# Exploring replacements in a nanobody against a Providencia fimbrial protein

The target was a fimbrial protein from Providencia.

Target sequence: MTGKDLIKNINFLDLNPSDFNQIGSTSATQPISIHLENCSGKVNNMSYKFSGEEDDNDPTLLKILGKANSLEGDIATGLAIEILDKYRKKISLNTKYALNEVITTPSYDLNFYLRYKSTQINIGSGDASSLLFLDIYYE

Starting nanobody, numbered sequentially along its chain: QVQLQESGGGLVQAGGSLRLSCAASGNIVSRYGMGWYRQAPGKEREFVAAILRGGSTYYADSVKGRFTISRDNAKNTVYLQMNSLKPEDTAVYYCASLRFNYWGQGTQVTVSS

Predicted structure:
Amino acid sequence: MTGKDLIKNINFLDLNPSDFNQIGSTSATQPISIHLENCSGKVNNMSYKFSGEEDDNDPTLLKILGKANSLEGDIATGLAIEILDKYRKKISLNTKYALNEVITTPSYDLNFYLRYKSTQINIGSGDASSLLFLDIYYE
Amino acid sequence: QVQLQESGGGLVQAGGSLRLSCAASGNIVSRYGMGWYRQAPGKEREFVAAILRGGSTYYADSVKGRFTISRDNAKNTVYLQMNSLKPEDTAVYYCASLRFNYWGQGTQVTVSS
């Protein structure tokens, strides 16, 4: 039973630099939903891990990469992406967490939130997209 | 200076296989997440596969079960084994670090029906 290979291309439309006036300032959250299919029988003892390139200043945050075809100078700087669970509690990158849910339906949506978080005083606006991977572990 | 060089592309019939290689001139394959991307004519470059520093692998839905990314740290090389090829897999394939600070020049893969 495998839960690998969920790929999310994260792209927020616009950053407002005035929202980031100190290290640790955050943007509004955006929801993400991960659809699970073919959930045979009762599924319990699930866990998950979000994976990706770690921010240079805070390894618990996802590094902003820009789109693959973006020029270096067009990529946002001084920011990273924070992942939150459905209760808005921080999820650290590259860290396994228990999913305290029992799934009894053939399909199910997992809900998380993303937001930008400043990691430096000086913020450069630009392409703020990234790659985020998710593993789901079943027992 | 670190350079990435793809090889192994070519013309192949649908259902066939190819193995792409990405040789690095520096010691980056063990230190960074690495990926394969592709670009078909008139389309944007798209994600194909990744291998993270810890060895976890990820695939685009369109290639899952057919393609396998791997690496050989001793040879500083990343591979993409492509099986059950389809005409829609036709593209230039690029090797890159996931931080996008190192890119190869690309290798053409053409899958004929």

All the structures and outcomes described here were predicted by computation, and none was measured in an experiment.

## Trial 1: G54->S

Replacing the binder's G54, in CDR2, with serine lowered predicted affinity. Neither residue made steady contact with the target, but the interface shifted elsewhere. Binder L52 gained packing against target S51 and G52, and binder Y58 gained a hydrogen bond to S51. Meanwhile, binder R99 lost its salt bridge to target E53 and its hydrogen bond to the backbone of target E54, which may have outweighed those gains. The starting design remained the parent sequence.

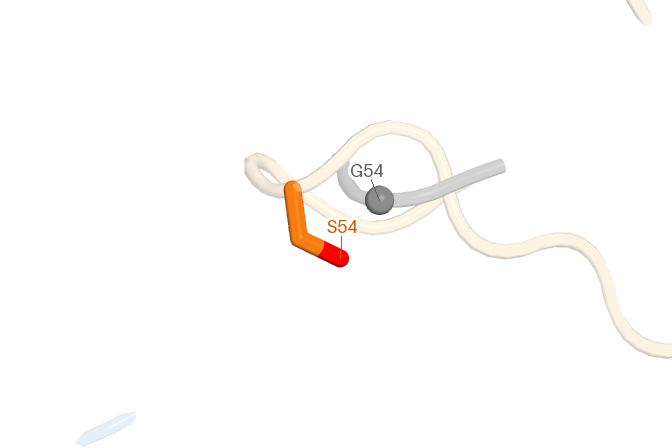
G54->S, with the old residue in gray and the new in orange; target residues, blue in close-ups, are too distant to be drawn here. Only one of the repeated predictions is pictured each time, with dashes for its possible hydrogen bonds; a bond that most other predictions lack is treated as absent in the text.

## Trial 2: R99->G

R99->G, in CDR3, gave a poorer predicted binder. The arginine had rested against target E53 and K63, formed salt bridges with E53 and D56, and hydrogen-bonded to the E54 backbone. Glycine only grazed target L65 and I75. A long, positive side chain appeared to suit this acidic patch despite the like charge of K63. New packing by binder L52 and a salt bridge from binder R53 to target E53 did not make up the loss.

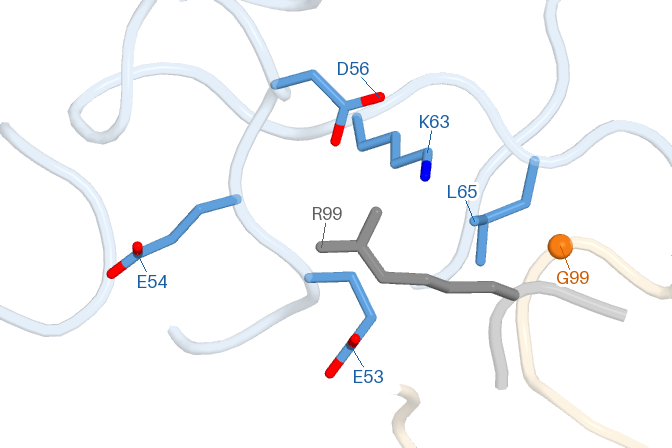
R99->G beside target E53, E54, D56, K63 and L65.

## Trial 3: R99->N and F100->A

Predicted affinity fell with the paired CDR3 replacements R99->N and F100->A. Short, neutral asparagine lost the salt bridges and only brushed target K63 and L65. Binder F100 had lain against target L65 and A68, whereas alanine scarcely reached L65. Either loss could have contributed, and new packing between binder Y58 and target I7 did not compensate.

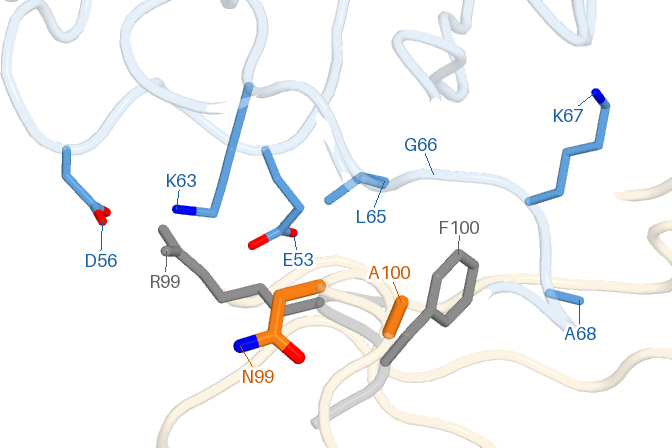
R99->N and F100->A with target E53, D56, K63 and L65 through A68.

## Trial 4: S56->E and R99->N

With S56->E in CDR2 and R99->N in CDR3, predicted affinity was far lower. The variant could not be placed reliably on the target, so its contacts were unknown. Binder S56 had made no steady contact, while R99 had engaged target E53 and D56. Both replacements made the binder more negative, plausibly a disadvantage near an acidic surface.

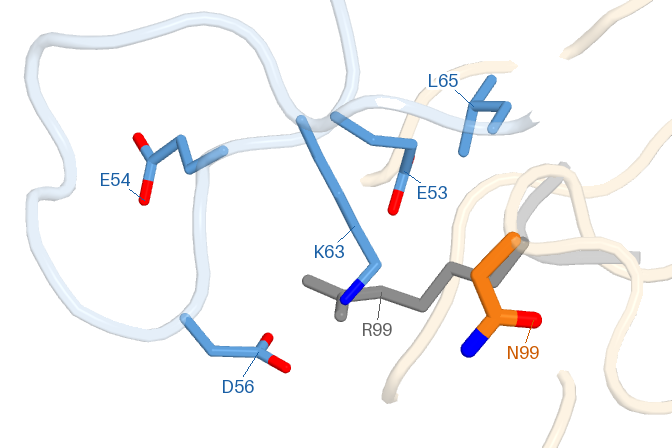
R99->N shown with target E53, E54, D56, K63 and L65.

## Trial 5: Y59->W

The CDR2 replacement Y59->W left predicted affinity about the same. Tyrosine had skimmed target I7, and tryptophan made similarly faint contact with D5 and I7, while binder Y58 gained packing against I7. The larger ring seemed to find little to hold at this edge of the interface, and it was not carried forward.

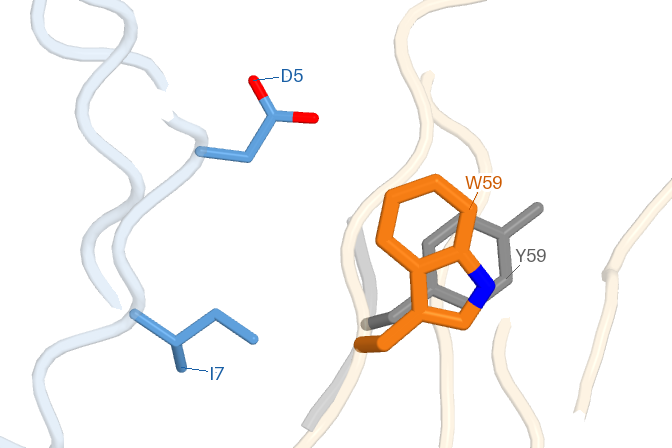
Y59->W near target D5 and I7.

## Trial 6: Y59->F and R99->N

Combining Y59->F with R99->N produced a much poorer predicted binder, with no dependable bound arrangement. The first replacement removed only a hydroxyl from a residue that hardly met target I7. The second removed the charge that paired with target E53 and D56, making it the likelier cause, although neither was tried alone.

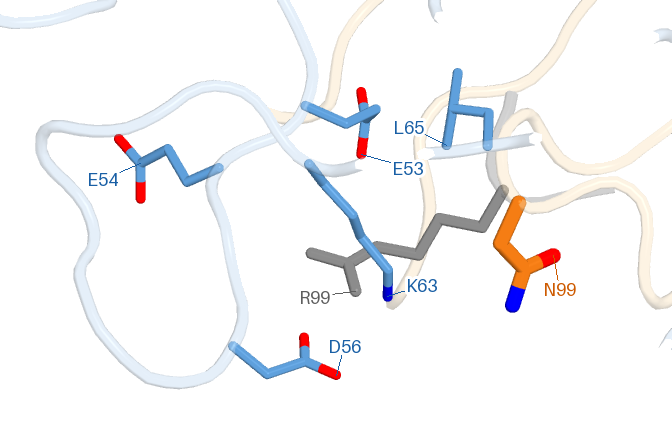
R99->N among target E53, E54, D56, K63 and L65.

## Trial 7: Y58->D

Predicted affinity fell sharply with Y58->D in CDR2. The tyrosine had pressed against target F133 and D135 and hydrogen-bonded to D135. The variant's position on the target was uncertain, but chemistry suggested a reason for the fall: aspartate gave up the aromatic surface and would have brought a negative charge close to the negative D135.

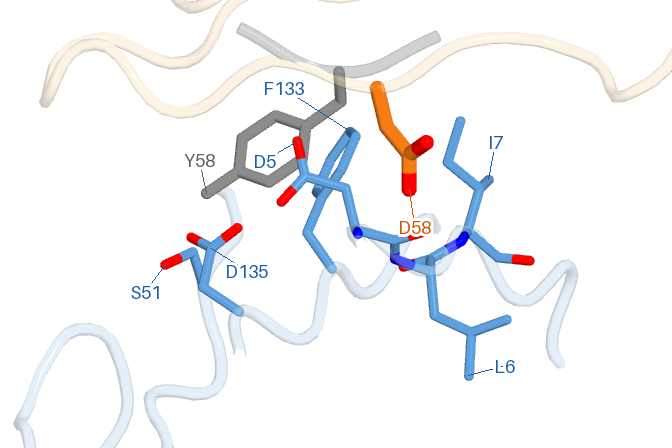
Y58->D with target D5, L6, I7, S51, F133 and D135.

## Trial 8: Y59->R and F100->T

Predicted affinity rose when Y59->R in CDR2 was paired with F100->T in CDR3. Arginine lightly touched target D5 and I7, where tyrosine had grazed I7. Threonine lost the phenylalanine's packing against target L65 and A68 and made no steady contact of its own. Elsewhere, binder L52 settled against target S51.

These contacts did not readily explain the gain. A positive charge near target D5 may have helped, but neither replacement could be credited separately. Both entered the parent sequence.

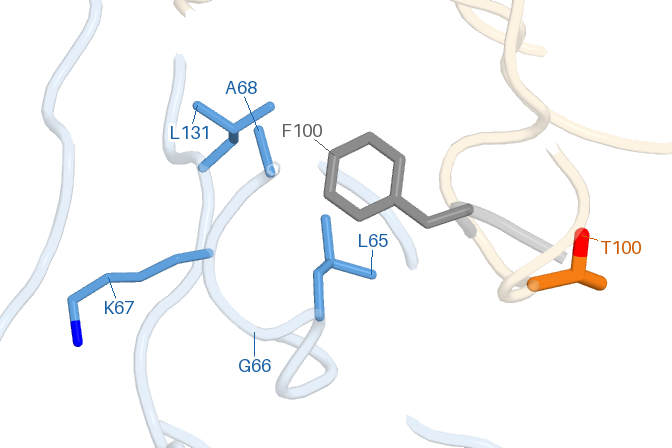
F100->T beside target L65, G66, K67, A68 and L131.

## Trial 9: N101->R

N101->R, in CDR3, made a better predicted binder. Asparagine had sat against target E72, whereas arginine hydrogen-bonded to the backbone of target L65 and G66. Arginine carries hydrogen-bond donors at the end of a long, flexible side chain, which probably suited the backbone carbonyls of this target loop. The parent sequence now held R59, T100 and R101.

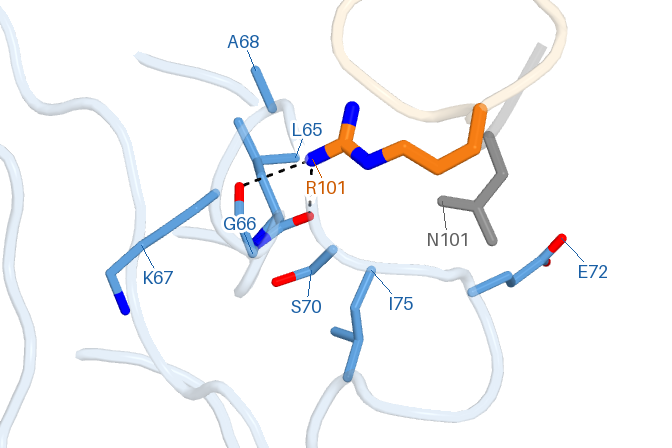
N101->R with target L65 through A68, S70, E72 and I75.

## Trial 10: L98->H and R99->F

The CDR3 pair L98->H and R99->F sent predicted affinity far below that of the parent sequence. Both original residues had leaned on target E53, and R99 had supplied salt bridges to E53 and D56. No trustworthy complex emerged for the variant. Phenylalanine cannot form salt bridges and histidine is usually neutral, so the pair probably matched the acidic patch poorly.

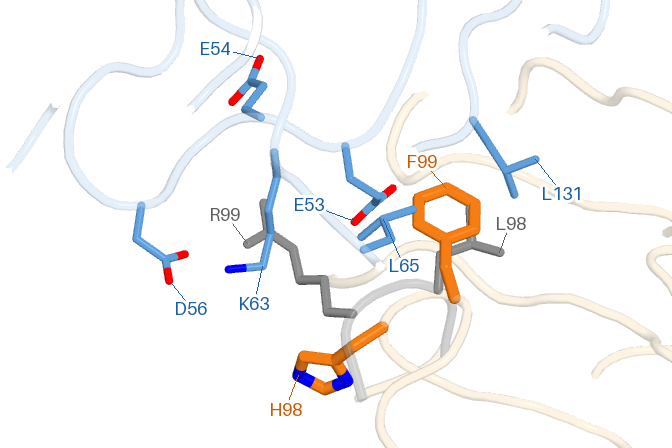
L98->H and R99->F laid onto the earlier design's pose, with target E53, E54, D56, K63, L65 and L131.

## Trial 11: Y58->R and R99->K

Together, Y58->R and R99->K yielded a far poorer predicted binder whose placement was unresolved. In the parent sequence, Y58 lay against target I7, F133 and D135, a partly hydrophobic surface that arginine may have fitted badly. Lysine preserved the charge at binder position 99 but lacked arginine's broad hydrogen-bonding tip. The trial could not show whether lysine alone would have been tolerated.

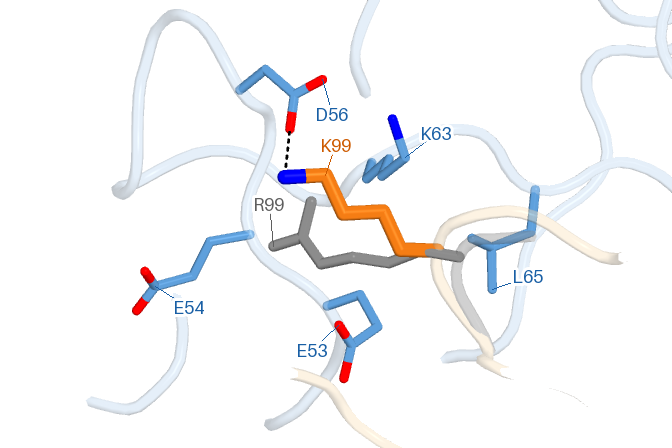
R99->K alongside target E53, E54, D56, K63 and L65.

## Trial 12: R59->Y and R101->N

Restoring the starting residues through R59->Y and R101->N lowered predicted affinity. Binder position 59 only brushed target I7 either way. At position 101, hydrogen bonds to the backbone of target L65 and G66 gave way to glancing contacts with S70, L71 and E72. That loss agreed with trial 9, though position 59 may also have played a part.

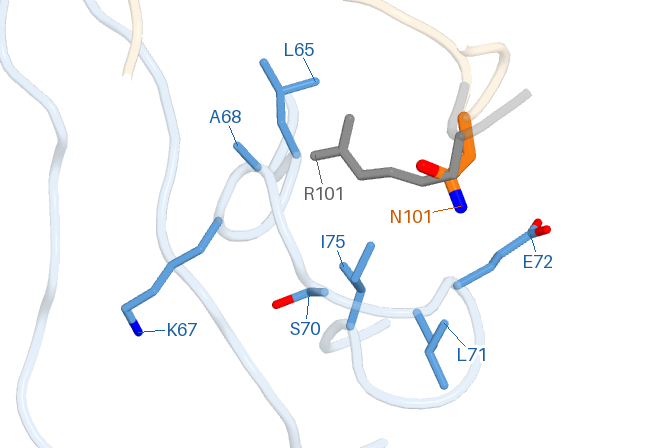
R101->N with target L65, K67, A68, S70, L71, E72 and I75.

## Trial 13: R59->Y and R101->G

Predicted affinity was much lower with R59->Y and R101->G. Tyrosine again skimmed target I7, while glycine lost the arginine's hydrogen bonds and held no steady contact. Binder R53 gained a salt bridge to target E54, and binder R99 no longer had its charge close to target K63, but these shifts did not offset the loss.

This variant differed from the previous one only at position 101, so glycine appeared less suitable than asparagine, perhaps because it also loosened CDR3. The parent sequence kept both arginines.

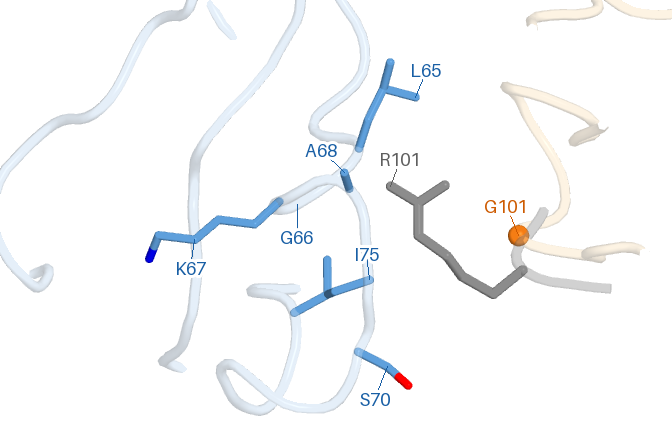
R101->G near target L65 through A68, S70 and I75.

## Trial 14: Y58->Q

Y58->Q caused a large fall in predicted affinity. Glutamine still met target F133 and hydrogen-bonded to D135, but it lost the tyrosine's packing against I7 and D135. Since the new side chain was neutral and a hydrogen bond survived, the result suggested that the broad aromatic ring itself mattered.

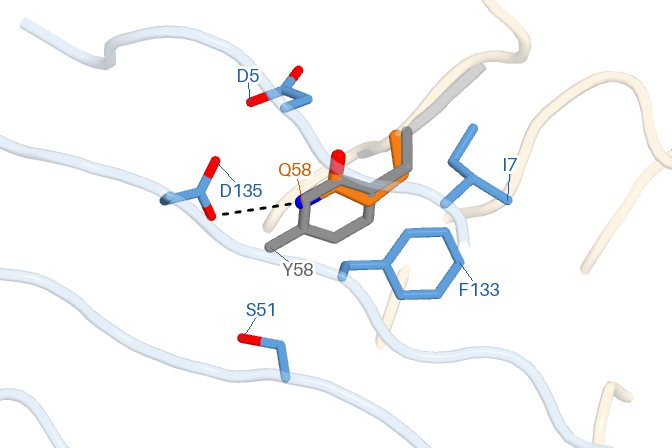
Y58->Q beside target D5, I7, S51, F133 and D135.

## Trial 15: G33->S and T100->Y

Predicted affinity was higher with G33->S in CDR1 and T100->Y in CDR3. Glycine had hydrogen-bonded to target E53 through its backbone. Serine also bonded to E53, and its hydroxyl offered a natural partner for a carboxylate. Neither threonine nor tyrosine at position 100 made steady target contact.

Next door, binder R101 traded its hydrogen bond to the backbone of target G66 for one to that of A68, and gained packing against I75. The benefit could have come from serine, an adjustment of CDR3, or both. The two replacements were kept.

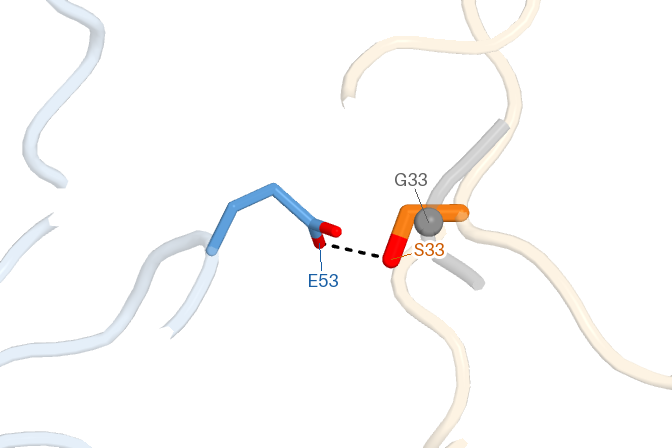
G33->S next to target E53.

## The design with G33->S, Y59->R, F100->Y and N101->R

The best design overall came from trial 15. It was a far better predicted binder than the starting nanobody, and its interface was modelled with confidence.

Final sequence: QVQLQESGGGLVQAGGSLRLSCAASGNIVSRYSMGWYRQAPGKEREFVAAILRGGSTYRADSVKGRFTISRDNAKNTVYLQMNSLKPEDTAVYYCASLRYRYWGQGTQVTVSS

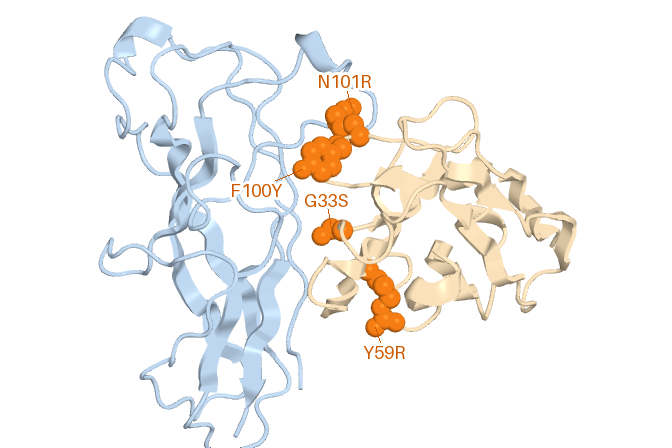
The whole final complex, with the target in pale blue, the binder in pale orange and side chains that differ from the start as orange spheres.

## What this target wants from a binder

The predictions favored arginine at binder positions 99 and 101, for different jobs. R99 paired with the target's acidic E53 and D56, with binder S33 and L98 also engaging E53. In the final design, R101 hydrogen-bonded to the target backbone at L65, K67, A68 and S70, formed a salt bridge with E72 and rested against I75.

At binder position 58 they favored tyrosine, combining aromatic packing against target F133 with a hydrogen bond to D135. Binder F47 and L52 also covered F133, while framework residues Y37, R45 and W103 met target A68, although none of these was varied. Binder positions 59 and 100 appeared more permissive.

The replacements to avoid, on these predictions, were those that took the ring from position 58, shortened R101 or removed R99. Every variant lacking R99 had lower predicted affinity, though only glycine was tried there on its own.